Side-chain replacements in a nanobody modelled against a Dinghuibacter response regulator receiver domain

Target, a response regulator receiver domain-containing protein from Dinghuibacter: MKKVLVIDDEVDFCLLMKQFLQRKGYAVEIAHTLAEGLDKLQEYHPDLVFLDNNLPDGTGWEMAFSLMRLHPKLKINLISAFKNLMTPVDSQQVRVLEKPVSFSALEAYLY

Starting nanobody (VHH), numbered sequentially along the chain: DVQLVESGGGLVQPGGSLRLSCAASESLANINSLAWYRQGPGEQRELVAVIFSGGPTDYADSVKGRFTISRDNAKNMVYLLMSNLRPEDTAVYYCNRLEARPWGQGTQVTVSS

A model of the two together, with the target as the first chain:
Amino acid sequence: MKKVLVIDDEVDFCLLMKQFLQRKGYAVEIAHTLAEGLDKLQEYHPDLVFLDNNLPDGTGWEMAFSLMRLHPKLKINLISAFKNLMTPVDSQQVRVLEKPVSFSALEAYLY
Amino acid sequence: DVQLVESGGGLVQPGGSLRLSCAASESLANINSLAWYRQGPGEQRELVAVIFSGGPTDYADSVKGRFTISRDNAKNMVYLLMSNLRPEDTAVYYCNRLEARPWGQGTQVTVSS
């Protein structure tokens, strides 16, 4: 696993995620809005995105559906308060991680 | 509940421009994401452009830099401005909410000399 993009408006959470992922050997970029995340998707070509569902300029759920269609090789870990939000989606591309997030649980969502 | 009706298609030469319109039967303020799809002859329907509720947009690689999606909530309209059109852009174009059914009639775009 090479490059990770973390899209979440909570600055402290993003910094902790970056520190954790860097110790696991990933290159990490952070975005705090959906718009910033889309820009960085094009610049850095990440292999994996961690995507919060609640963003100031849209929902992660909407973004994940768009990303599945427009970026088919991208792996997506959607962070949501509702574990079953993506249950009807039959895709290996998207996995759902339930809040609150523990870093021990995060290891299961890495490649 | 919400009907979305596409218009503005037609015959255009390669390199030309065209603006598609999508009229909504109800206020767009309650609709999260709106999208344009297209289906070429013998092809599967594909997502072309999306505009999220907060304003950000994304595009398929094949149209990025040439197409622009926009919305006007006051007029209940979604637009797709297509420029530098190519023959491979020939398709029926559909407007819909992201991942929603059913599909409208669409509007035919034909790029040919």

All structures and binding effects below are model predictions, and experiments might show something different.

Step 1. G54F is compared with the starting design, and the predicted advantage in binding goes to the variant. G54, in the binder's CDR2, offers only a backbone hydrogen bond to the target loop residue D57. The phenylalanine gives up that bond but rests against target L34, A35 and D57, plausibly covering a nonpolar patch that glycine leaves bare. Nearby, binder S53 gains a hydrogen bond to target E62, and the backbone of binder T57 gains one to target Q42. The variant becomes the template, the design on which further replacements are made.

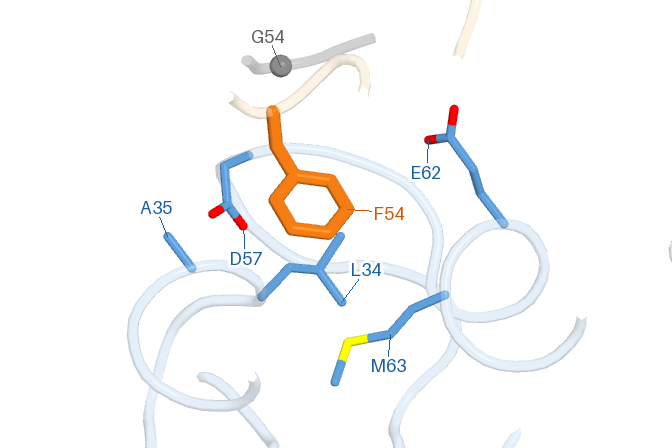
G54F near target L34, A35, D57, E62 and M63, with the old side chain in gray, the new one in orange and target residues in blue. The close-ups each come from a single predicted structure, whose polar contacts are dashed; some don't hold up in repeat predictions, and the text doesn't count them.

Step 2. With F54Y, the binder is predicted to engage the target less readily. Tyrosine keeps the ring's contacts with target L34, A35 and D57 and also reaches M63, while binder S53 loses its bond to target E62. The added hydroxyl finds no hydrogen-bond partner, so it may be a liability in these largely nonpolar surroundings. F54 stays.

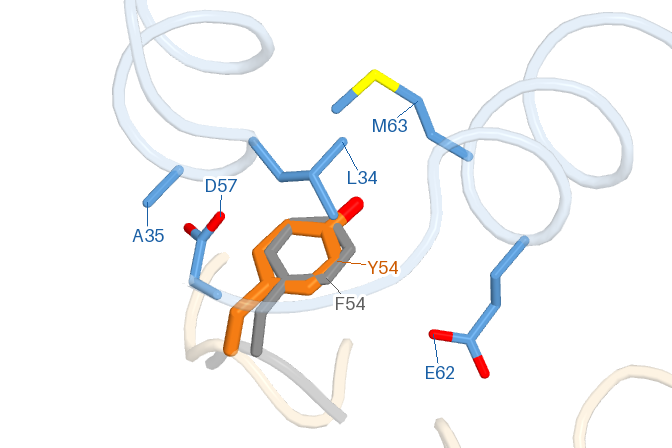
F54Y with target L34, A35, D57, E62 and M63.

Step 3. Relative to the template, the D58S variant is expected to be a much weaker binder. In CDR2, binder D58 hydrogen-bonds to target Q42 and H71 and lies against L70. The serine variant has no reliably modelled binding arrangement, so its contacts cannot be read. Serine may simply be too short to span this part of the surface. D58 is retained.

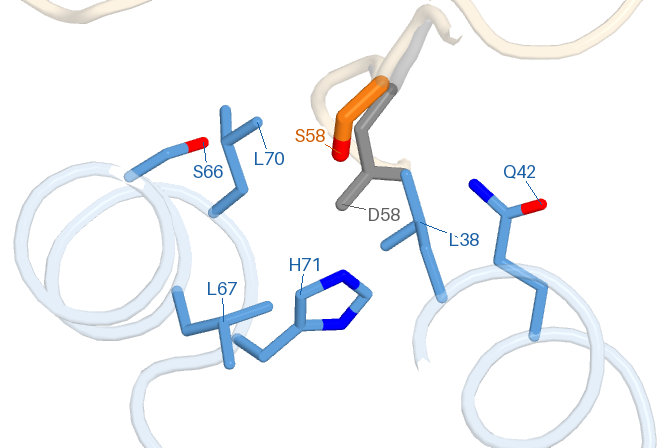
D58S, laid onto the template's pose, with target L38, Q42, S66, L67, L70 and H71.

Step 4. With S33N introduced, the computed affinity falls. Binder S33, in CDR1, sits against target E62 and hydrogen-bonds to it through both backbone and side chain. Asparagine still bonds to E62 but loses the backbone interaction and the close packing, which suggests that its polar amide fits this spot less well. A salt bridge gained between binder E99 and target R69 does not make up the difference, and the template is unchanged.

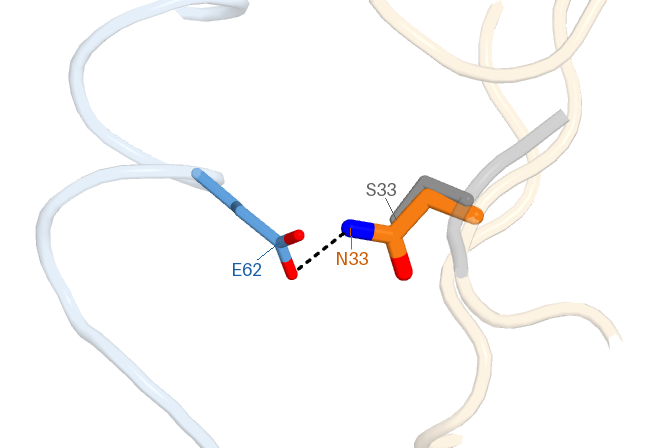
S33N beside target E62.

Step 5. Following V50M, the target is predicted to be bound far less well than by the template. Binder V50, at the start of CDR2, only grazes the target helix at S66 and L70. No dependable complex emerges for the variant, and so light a contact does not explain so large a loss. The longer methionine might crowd the helix or disturb neighbouring binder side chains. Valine is kept.

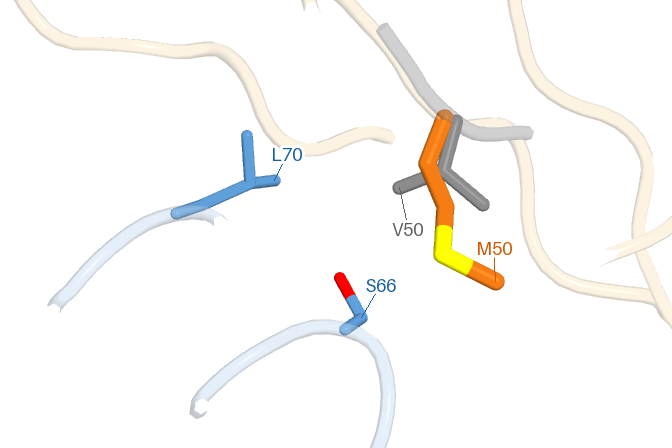
V50M with target S66 and L70.

Step 6. Variant F54L behaves in the model as a severely compromised binder. The phenylalanine's contacts with target L34, A35 and D57 give way to a complex too uncertain to interpret. Leucine is also hydrophobic, so that property alone appears insufficient. Taken with glycine and tyrosine, the result suggests that this patch suits a flat ring without a polar tip. F54 remains.

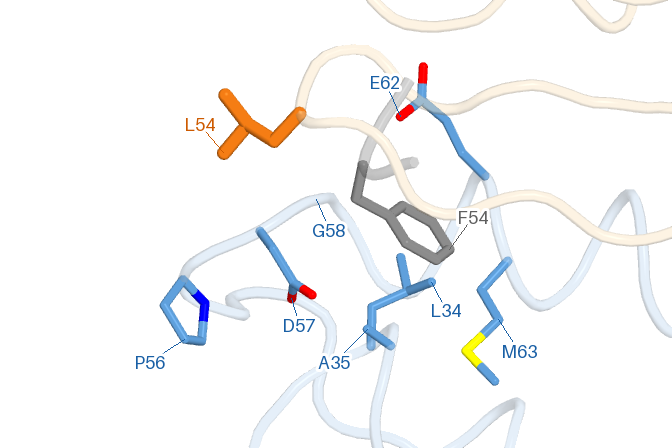
F54L with target L34, A35, P56, D57, G58, E62 and M63.

Step 7. P56S+L98A is set against the template, and predicted binding favors the variant. In CDR2, binder P56 packs against target A35 and L38, whereas serine only brushes these and D39. In CDR3, binder L98 packs against target E62 and F65, whereas alanine lightly touches F65 and S66. Elsewhere, binder N32 gains a hydrogen bond to target E62 and binder V50 settles against target S66, while binder S33 and S53 lose bonds to E62. Smaller side chains may let the surfaces seat differently, but neither replacement can be credited alone. Both enter the template.

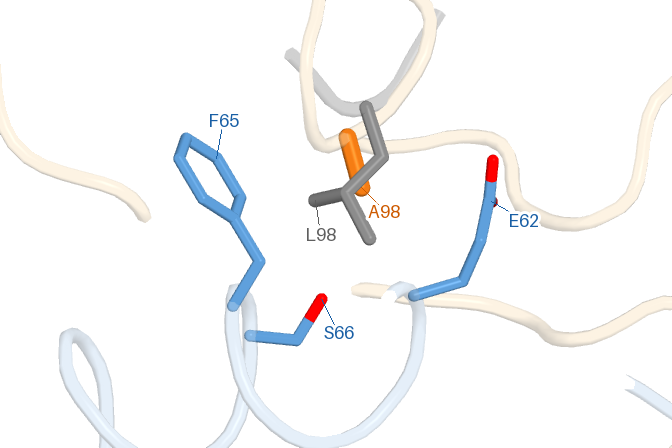
L98A with target E62, F65 and S66.

Step 8. Carrying N32K+D58Y, the binder is predicted to associate with the target much less readily. In CDR1, binder N32 hydrogen-bonds to target E62, but lysine only skims T59 and E62, forming no salt bridge despite its charge. Tyrosine at binder position 58 spreads over target L38, L41, Q42, L67, L70 and H71 and still bonds to H71. However, both it and the backbone of binder T57 lack the earlier bonds to target Q42. Either replacement could be responsible, and neither is adopted.

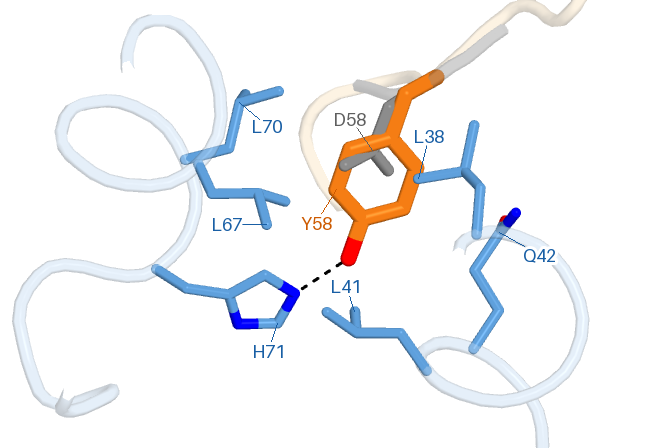
D58Y with target L38, L41, Q42, L67, L70 and H71.

Step 9. The E99I variant is expected to bind about as well as the template. Binder E99, in CDR3, rests on target F65, and isoleucine extends that contact to W61 and E62. Exchanging an acid for a branched hydrocarbon makes little difference, which suggests that the charge is dispensable here and the extra packing of little value. The template keeps E99.

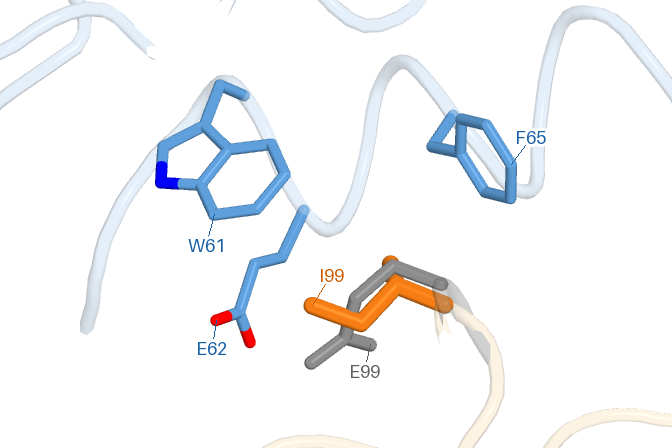
E99I with target W61, E62 and F65.

Step 10. With D58L in place, the modelled affinity holds roughly steady. Leucine cannot make the aspartate's hydrogen bonds to target Q42 and H71, and instead packs against L38, Q42, S66 and L70. Binder T57 also loses its backbone bond to Q42, while binder E99 gains a salt bridge to target R69. Leucine resembles aspartate in length and branching, so nonpolar packing may stand in for polar bonds, a substitute that serine is too small to offer. D58 stays.

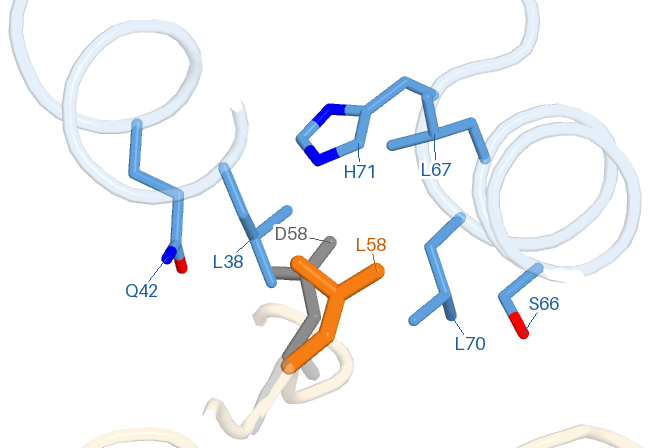
D58L with target L38, Q42, S66, L67, L70 and H71.

Step 11. After N32H+E99Y, the target is expected to be bound less well than by the template. Histidine preserves the hydrogen bond and packing of binder N32 with target E62. Tyrosine at binder position 99 widens the contact from target F65 to W61 and E62, and also hydrogen-bonds to E62. These contacts do not account for the decline. Two rings near the same glutamate may be awkward to accommodate, but their effects cannot be separated. Both replacements are dropped.

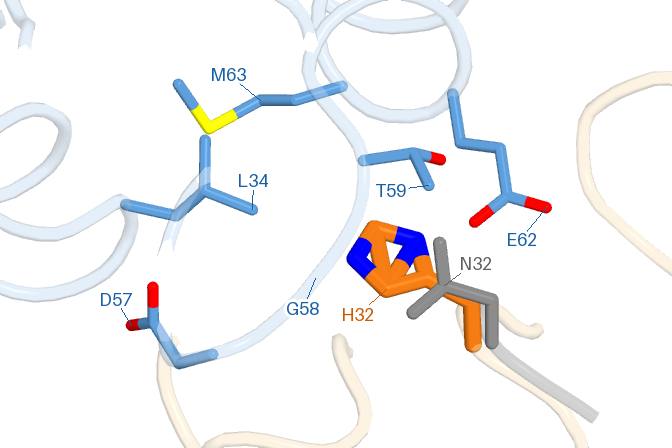
N32H with target L34, D57, G58, T59, E62 and M63.

Step 12. Variant F52L+Y59D is modelled as a greatly impaired binder. In CDR2, binder F52 lies against target L38, M63 and S66, bridging two helices, while binder Y59 makes only glancing contact with target L70. The variant cannot be placed on the target with confidence. Losing the ring at 52 could leave a nonpolar gap, although a new charge at 59 could equally upset the binder's own surface. The template retains both aromatic residues.

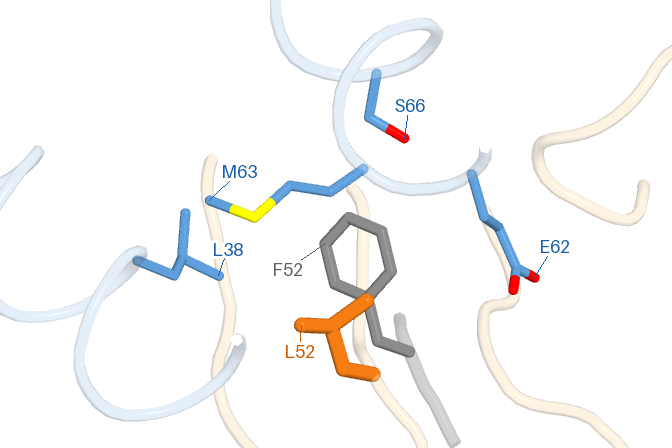
F52L with target L38, E62, M63 and S66.

Step 13. S33L is weighed against the template, and the computed binding advantage lies with the variant. In this template, binder S33 no longer has a stable target contact. Leucine packs against target E62, presumably along the nonpolar stem of the glutamate. Binder V50 gains contact with target L70 and binder E99 forms a salt bridge to target R69, though binder F52 loses target S66. Since the similarly sized asparagine fares worse than serine in an earlier template, nonpolar character probably matters more than size alone. L33 is carried forward.

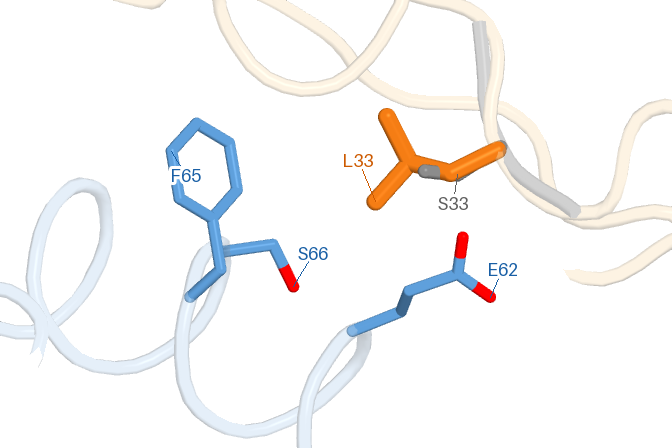
S33L with target E62, F65 and S66.

Step 14. With D58T+E99D, the binder is predicted to take hold of the target far less readily. In the template, binder D58 bonds to target Q42 and H71, and binder E99 lies on target F65 and pairs with R69. The variant yields no trustworthy complex. Threonine may lack reach, as inferred for serine, but the shortened acid at 99 could also contribute. Neither replacement is kept.

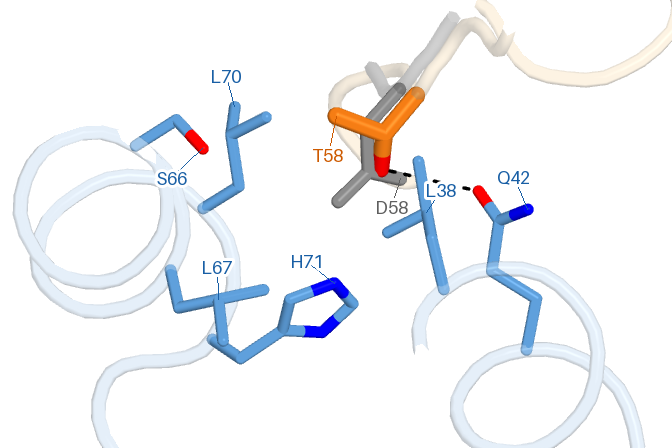
D58T with target L38, Q42, S66, L67, L70 and H71.

Step 15. Compared with the template, the N32D variant is expected to be the weaker binder. Aspartate still touches target E62 but loses the asparagine's hydrogen bond to it, and binder V50 loses contact with target L70. The likely cause is that an amide donor has become a negative charge facing another negative charge. N32 is retained.

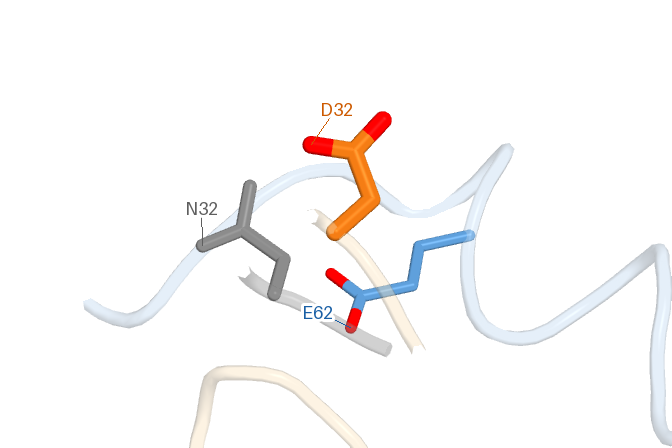
N32D beside target E62.

Step 16. With L28I introduced, the predicted affinity is essentially unchanged. Neither side chain makes a lasting target contact from this CDR1 position, consistent with a conservative exchange away from the interface. The salt bridge between binder E99 and target R69 disappears without evident cost, again suggesting that it contributes little. L28 stays.

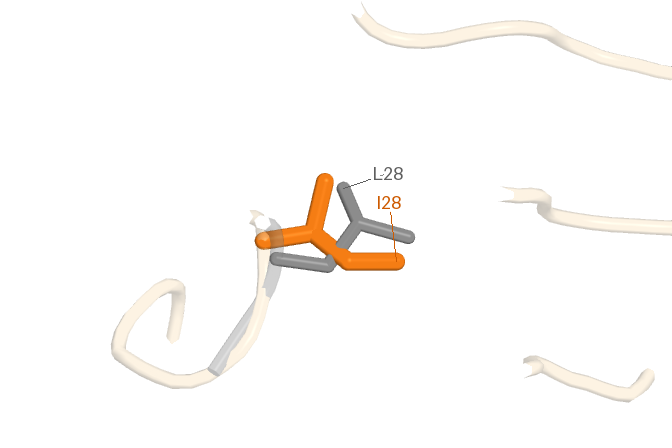
L28I, with no target residue close enough to be drawn.

Step 17. Following E99W, the model has the target bound less well than by the template. Tryptophan covers target W61, E62 and F65 but gives up the salt bridge to R69. Isoleucine touches the same residues without that bridge and ties with an earlier template, so the bulk of the indole may matter more than the lost charge. E99 is kept.

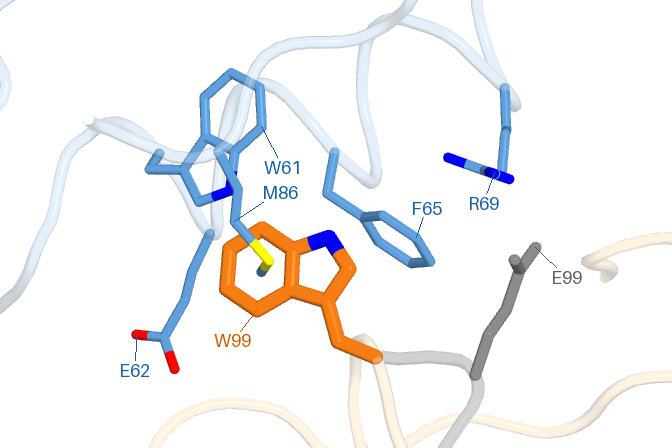
E99W with target W61, E62, F65, R69 and M86.

The best design overall is the template from step 13, carrying S33L+G54F+P56S+L98A. It is predicted to bind far better than the starting nanobody, although its modelled interface is only moderately confident.

Final sequence: DVQLVESGGGLVQPGGSLRLSCAASESLANINLLAWYRQGPGEQRELVAVIFSFGSTDYADSVKGRFTISRDNAKNMVYLLMSNLRPEDTAVYYCNRAEARPWGQGTQVTVSS

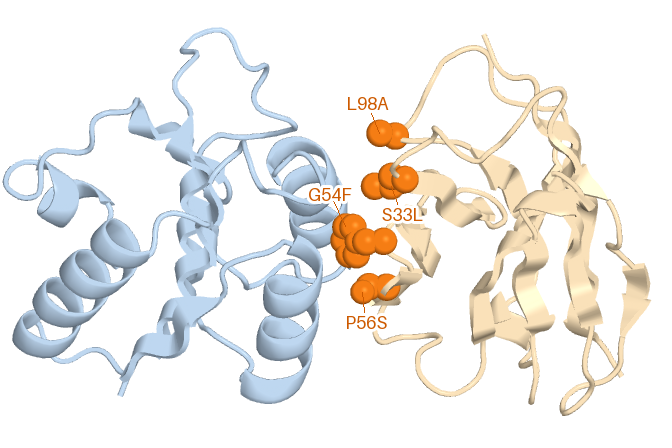
The whole final complex, with the target in pale blue, the binder in pale orange and side chains that differ from the start as orange spheres.

The predictions favor a binder that lays nonpolar side chains across the target's helices and places polar groups beside them. In CDR2, position 54 does best with phenylalanine over target L34 and A35, rather than glycine, tyrosine or especially leucine. Binder F52 covers target L38 and M63, though its role is not tested alone. Binder V50 and framework L47 meet target S66 and L70, and methionine at 50 is strongly disfavored. Position 58 appears to need a medium-sized side chain, either aspartate bonding to target Q42 and H71 or leucine packing nearby. Serine there is best avoided, while threonine and tyrosine fare badly in paired replacements.

Facing target E62, the predictions favor a neutral hydrogen-bond donor, asparagine, over an acid at binder position 32, and leucine over serine or asparagine at 33. Serine at 56 and alanine at 98 are supported only as a pair. Over target F65, binder position 99 accepts glutamate or isoleucine, but tryptophan is disfavored. Larger rings that merely touch more of the target bring no predicted gain in these variants, and fit appears to count for more than coverage.